# Side-chain replacements in a minibinder against a bacterial nucleotidyl transferase domain protein

The binder covered a surface of β-strands and adjoining loops, flanked by helices, on a bacterial polymerase nucleotidyl transferase domain-containing protein. Exposed hydrophobic side chains lay there among polar and charged groups.

Target sequence: MTGQNAFLERIINALEDANIPYMISGSIGSSFHGQPRATNDADIVIDPTVQQLSVFIESLGPEYYVSKEAAQQAIQNRSMFNVIDIQLGHKADLIVRKDRPYSQQEFLRKTRANFLGIDTYVLSPEDSILSKLEWSKGRQSQTQFKDALGVLIAQKDALDFDYLKKWAKELGIEDTLKNLFEEAIS

Starting design, a helical minibinder of 65 residues: QRLTPRERSFLRIYLYNRPSLFRIIESFIRDIERGRREGDEYYEDYVYNFRDFMPDLLAAIRKYQ

This is the structural model for those sequences.
Amino acid sequence: MTGQNAFLERIINALEDANIPYMISGSIGSSFHGQPRATNDADIVIDPTVQQLSVFIESLGPEYYVSKEAAQQAIQNRSMFNVIDIQLGHKADLIVRKDRPYSQQEFLRKTRANFLGIDTYVLSPEDSILSKLEWSKGRQSQTQFKDALGVLIAQKDALDFDYLKKWAKELGIEDTLKNLFEEAIS
Amino acid sequence: QRLTPRERSFLRIYLYNRPSLFRIIESFIRDIERGRREGDEYYEDYVYNFRDFMPDLLAAIRKYQ
């Protein structure tokens, strides 16, 4: 835990020093907004230029493994690459932001928050729900659905339900969102 | 990735004494297996990143053994 928090903080600091816009997402994001659960996964969405990414990678130094080829491929294809702390055995996924309208909106809505003593940007609670449900669309991932349910239950009336319904429609997950609401009252 | 029997034995012993490296390899494999099972859009990236990582690890091990 402490080593994983230091690992996350080191990556966040390097991203900020390189002026790379970023947000914490995935299981860390849903744990922050909803039902905390143990996770070894660190998912960070980034929006770098090629030059910013080069600065970021060089700033990490020899304690970290990052494949330059994988990072270049990720920025070209808007996919993902890894940052690995070899000595402590931590791995993070750095995911290049997609250019679709939802992903742009999601990224604009990130908020500054304190996660386990680390000041960072985290995706909004609504977008934590939406991203988890989109992930589970057409798949049988009960973990992703439960993560989304945890956020819904913990946030309750603080959520922007009009926003949720609008983007669920745009993402084609209206039925999944309806199922989530029904599960929350059962 | 193909390894000779000697390389597999050496890597097993090396990883046994390096729990951090073992955790990293397990993390890659977990992502790949979950991605295949769940149809993760990043499945091919998980596989690519693991295949890219392993030769660099093996080269580093040989350099410092």

All structures and outcomes described here were predicted by computation, and none was checked in the laboratory. Each candidate carried one or two replacements in the binder and was compared with the current lead, the best design up to that point.

## The central strands and their borders

With F28I and Y46V together, the complex was predicted to form far less readily than with the starting design. Binder F28, in helix 2, had rested against target N82, I84 and K91, and Y46, in helix 3, against target M80. The candidate could not be placed reliably on the target, and the effects of removing each ring could not be separated.

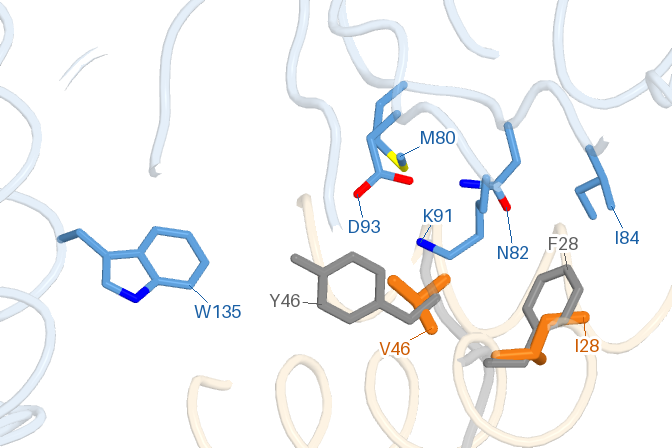
F28I and Y46V near target M80, N82, I84 and K91, with old side chains in gray, new ones in orange and target residues in blue. Each close-up shows one of several predicted models, with close polar atoms joined by dashes; the text counts only contacts that most of the models share.

F28E combined with D45N was likely a large setback. The first put a charge where the ring had met target I84, and the second neutralized a helix 3 aspartate that had hydrogen-bonded to target S79. No dependable binding arrangement emerged to show which mattered more.

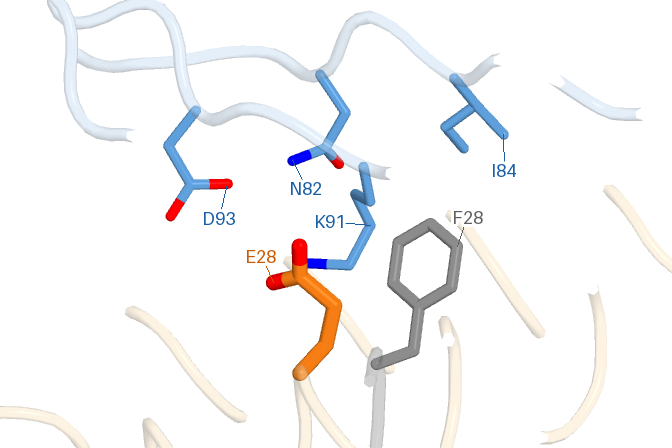
F28E, laid onto the earlier design's pose, with target N82, I84, K91 and D93.

The modeled complex suggested that F53W loosened binding relative to the current lead. In helix 3, binder F53 had touched target Y65, I84 and I86. Tryptophan kept only Y65 and I84, and binder S27 stopped packing against target K91. The larger ring may have fitted this hydrophobic patch less well.

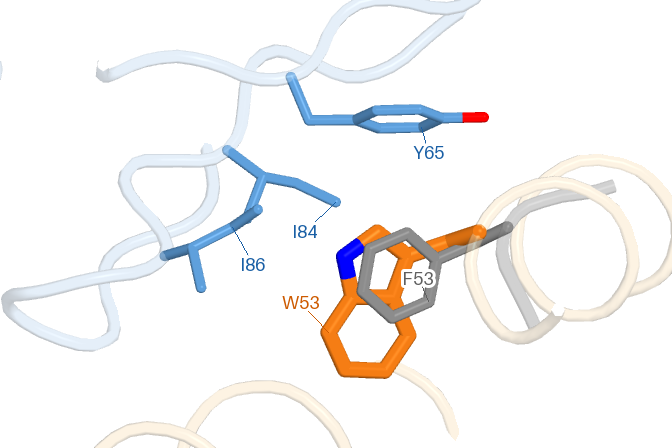
F53W beside target Y65, I84 and I86.

When the binder carried E38D and F53Y, its complex was expected to form less readily. Position 38, in helix 2, traded a backbone hydrogen bond with target R139 for a hydrogen bond with target S141. Y53 lost target I86 but reached S67, A70 and N82, bonding to the backbones of S67 and N82. The added contacts did not make a better design, and neither replacement was tried alone.

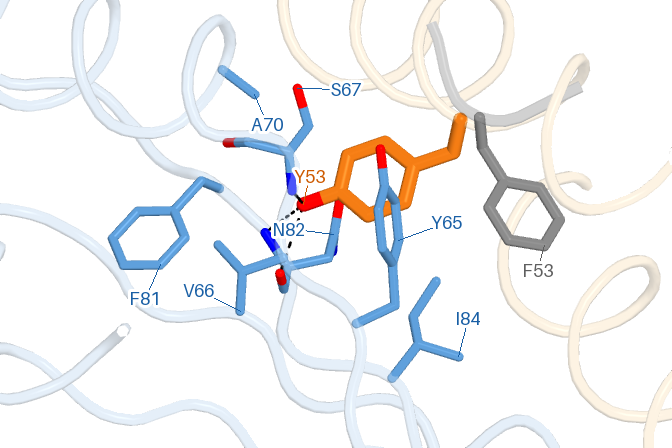
F53Y among target Y65, S67, A70, N82 and I84.

F28D on its own was likely a major step backward, and it left the binder's placement uncertain. A short carboxylate probably could not substitute for a ring covering target I84 and the hydrocarbon part of K91. This agreed with both earlier candidates that lacked F28.

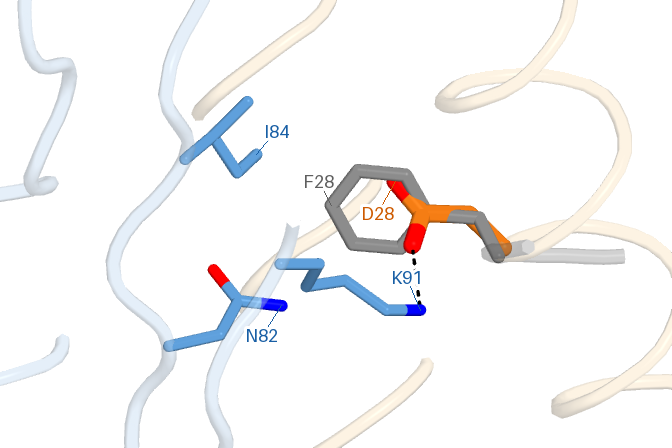
F28D with target N82, I84 and K91.

Modeling indicated that Y46E weakened binding. The glutamate gave up the tyrosine's contact with target M80 and formed a salt bridge with target K91, but it also approached the like charge of target D93. Binder S27 again lost its packing against K91. Lost packing and repulsion plausibly outweighed the new ion pair.

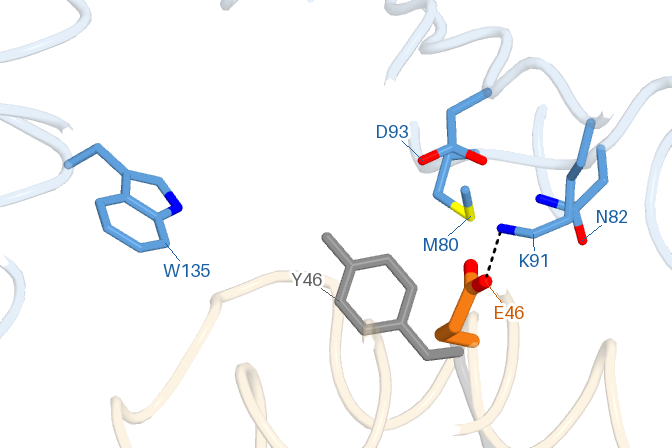
Y46E near target M80, K91 and D93.

## Helix 1 and the loop between helices 2 and 3

With R12D, the complex was predicted to form more readily, and this candidate became the current lead. Neither side chain at this helix 1 position made lasting contact with the target, and elsewhere binder F53 lost touch with target I86. The contacts therefore did not explain the gain, although the charge reversal might have acted indirectly.

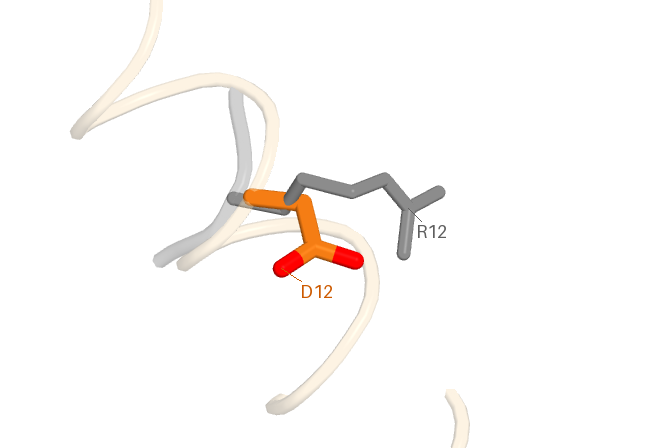
R12D on the binder, with no target residue close enough to be drawn.

D40I paired with Y42I was likely a severe setback. In the binder's loop, D40 had lain against target W135, and Y42 against target M80, I95 and W135. With branched aliphatic residues at both positions, the model found no convincing placement for the binder.

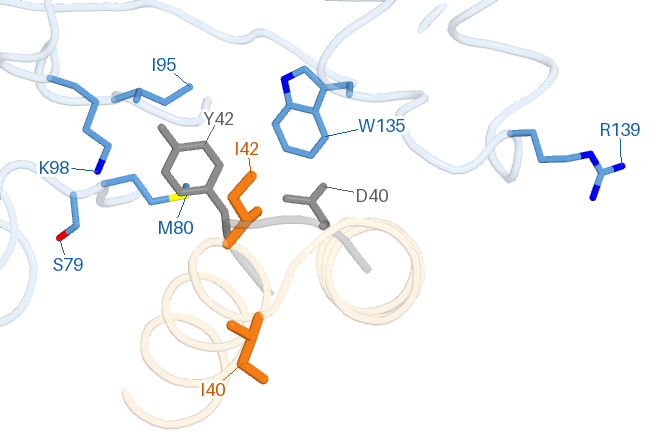
D40I and Y42I near target M80, I95, W135 and R139.

The computed complex suggested that Y42G loosened binding. Glycine kept none of the ring's contacts, and the neighboring binder E41 lost its salt bridge to target K98. New packing by binder S9 and D52 did not compensate. The tyrosine probably both covered hydrophobic surface and steadied the loop.

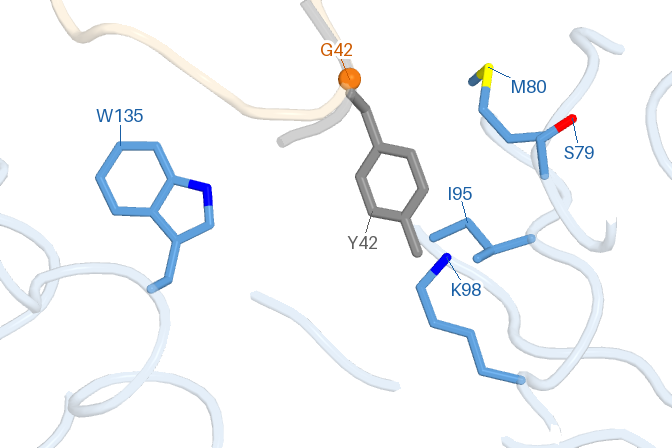
Y42G with target M80, I95, K98 and W135.

A binder bearing D40M was expected to form its complex far less readily. Methionine did not maintain the aspartate's contact with target W135, although binder E38 gained a hydrogen bond to that residue. A longer, more hydrophobic side chain thus found no stable partner here.

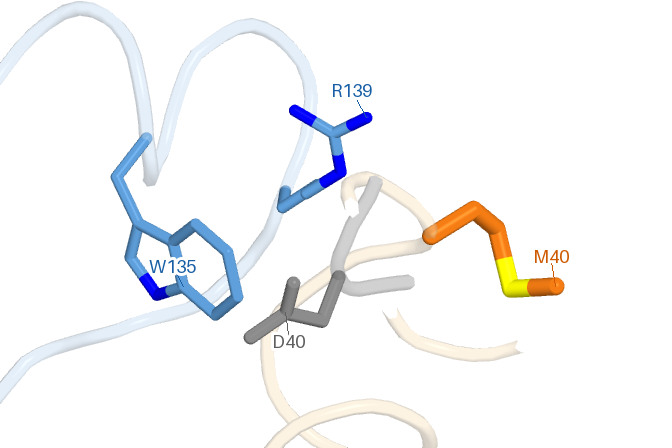
D40M near target W135 and R139.

D40I alone was likely a large setback as well. Isoleucine still lay against target W135, so the contacts did not account for the result. Aspartate often stabilizes turns, and its charge or its influence on loop shape may have been what both hydrophobic replacements lacked.

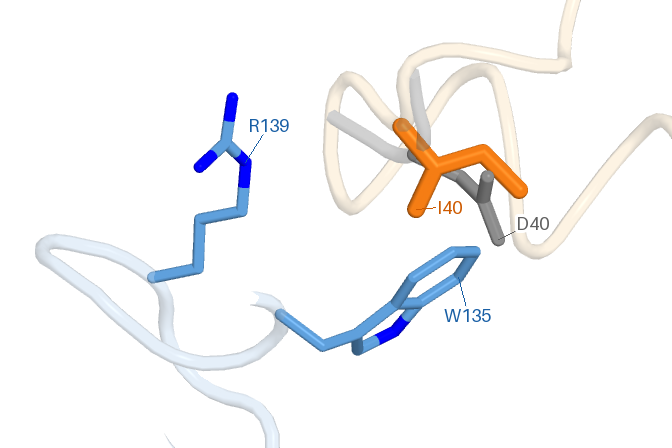
D40I near target W135 and R139.

## Helix 3 and the adjoining loop

The model suggested that F53W, now made alongside R12D, weakened binding relative to the current lead. Both rings touched target Y65 and I84. Since the partners were unchanged this time, ring size or shape seemed a better explanation for both tryptophan results than the loss of target I86.

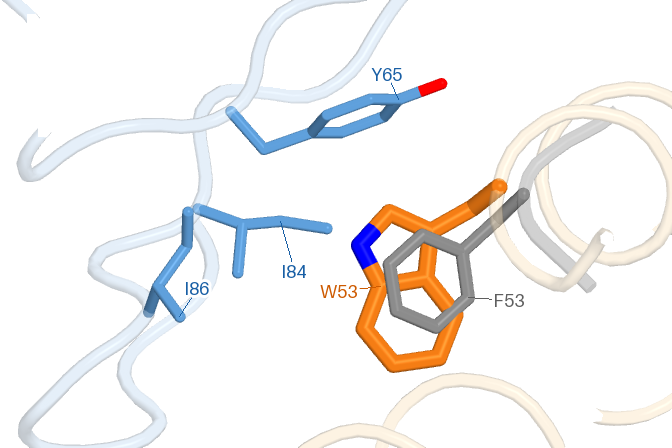
F53W with target Y65, I84 and I86.

With Y48Q, the complex was predicted to form far more readily, and the replacement was carried forward. The helix 3 tyrosine had leaned on target A70 and Q73, whereas glutamine only grazed Q73. Binder N49 gained a hydrogen bond to the backbone of target N82, and binder S9 and D52 packed against target I86 and S67, respectively, while binder F28 lost contact with N82. Removing a bulky ring at the rim may have let the binder settle more favorably.

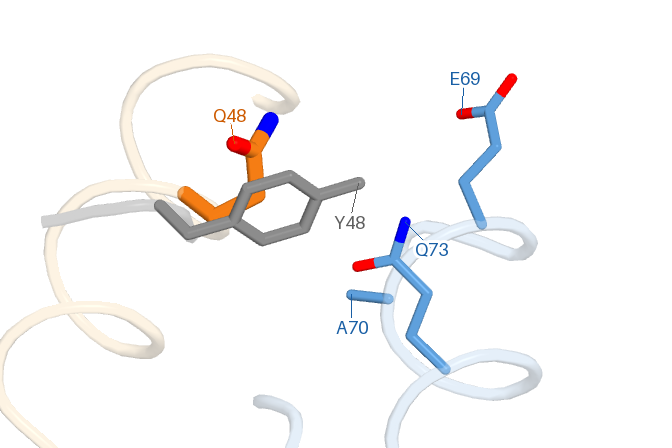
Y48Q beside target E69, A70 and Q73.

Y42V was likely a substantial loss against the new lead. The tyrosine had spanned target S79, M80 and I95, but valine reached only M80. As with glycine, the smaller residue apparently could not cover this patch.

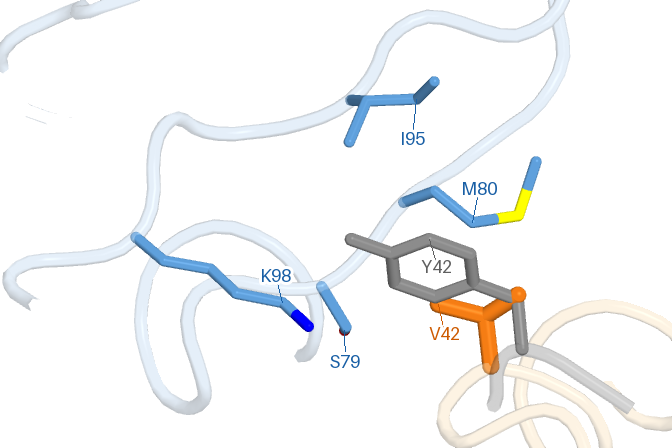
Y42V with target S79, M80, I95 and K98.

The modeled complex suggested that D45L greatly loosened binding. Leucine stayed against target M80 but could not reproduce the aspartate's hydrogen bond to target S79. Binder P5 and S9 also lost their contacts with target P62, despite gains elsewhere. The polar bond may have helped to orient the whole binder.

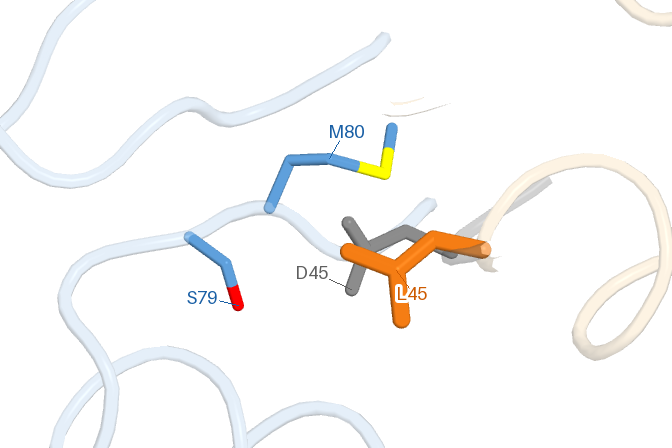
D45L beside target S79 and M80.

## The surface around target Y65 and I86

When the binder carried I13H, its complex was expected to form far less readily. In the current lead, I13 of helix 1 lay against target I86 and Q87, whereas histidine made no persistent contact. Binder P5 and S9 also came away from the target, suggesting that the aliphatic side chain had helped hold helix 1 in place.

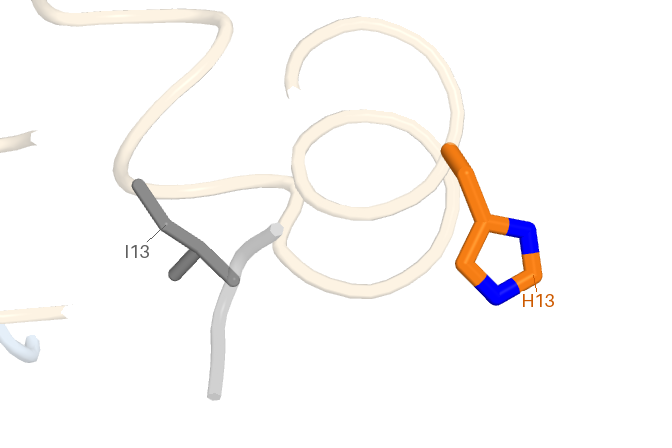
I13H, with the old binder laid onto the new pose and no target residue close enough to be drawn.

S20V together with F53V was likely a major setback. Binder S20, in helix 2, had hydrogen-bonded to the backbone of target I86, Q87 and G89, while valine, lacking a hydroxyl, merely rested on target L88. V53 kept target Y65 but lost I84, and binder I13 and N17 lost contacts with target Q87. Either replacement could have been responsible.

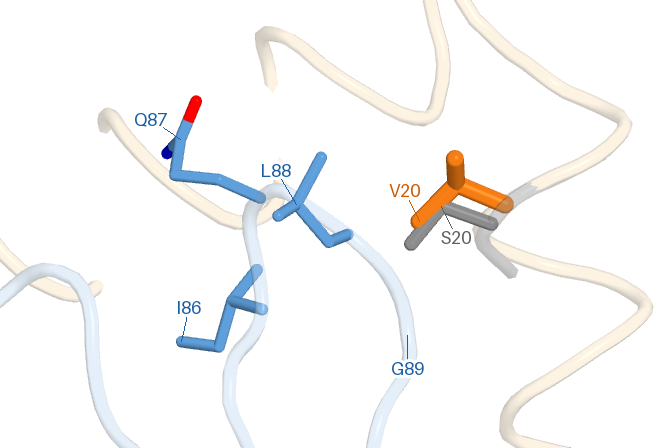
S20V beside target I86, Q87, L88 and G89.

Modeling indicated that F10L with P55R tightened binding, and both were retained. In helix 1, leucine preserved the phenylalanine's contacts with target Y65 and I86. In helix 3, arginine formed a salt bridge with target E69, where proline had made no regular contact. Binder N17 also gained a hydrogen bond to target Q87, and binder F53 lost target I84. The salt bridge was a plausible contributor, but no candidate isolated it.

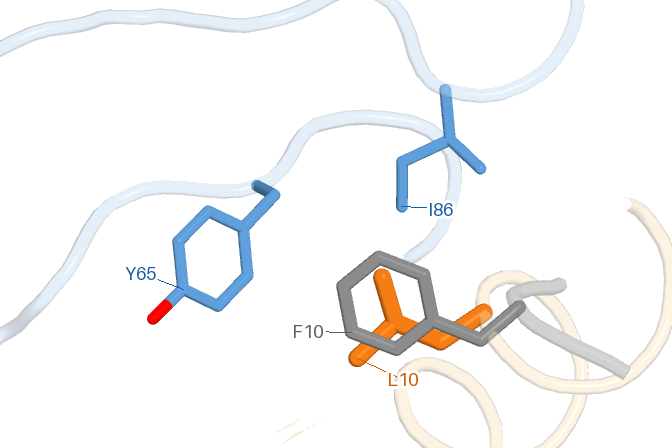
F10L with target Y65 and I86.

## The interface as a whole

The best design combined F10L, R12D, Y48Q and P55R. It was predicted to be far better than the starting design, and its interface was modeled with confidence.

Best design: QRLTPRERSLLDIYLYNRPSLFRIIESFIRDIERGRREGDEYYEDYVQNFRDFMRDLLAAIRKYQ

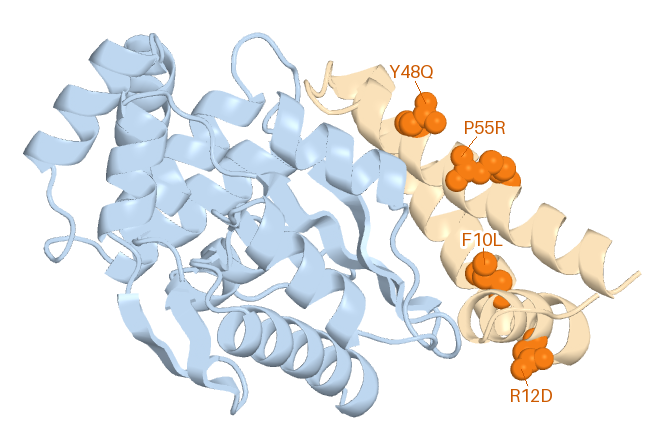
The whole final complex, with the target in pale blue, the binder in pale orange and side chains that differ from the start as orange spheres.

The predictions favored a binder that covered the target's exposed hydrophobic residues with well-fitting side chains: F28 on target I84 and K91, Y42 on target M80 and I95, Y46 on target M80, and I13 on target I86. Beside target Y65, they preferred phenylalanine to tryptophan at position 53 and accepted leucine at position 10.

Around this core, they favored aspartate at loop position 40 and at position 45, where it bonded to target S79. The best design also kept S20 against the backbone of a target loop and placed R55 opposite target E69, although both positions were varied only in pairs. Glutamine was strongly preferred to tyrosine at position 48 on the rim, and aspartate was preferred to arginine at position 12, outside the contact surface.

The predictions disfavored acidic residues in place of the rings at positions 28 and 46, small residues at 42, hydrophobic residues at 40 and 45, and histidine at 13. They also showed that a new hydrogen bond or salt bridge did not ensure a better design when existing packing was given up for it.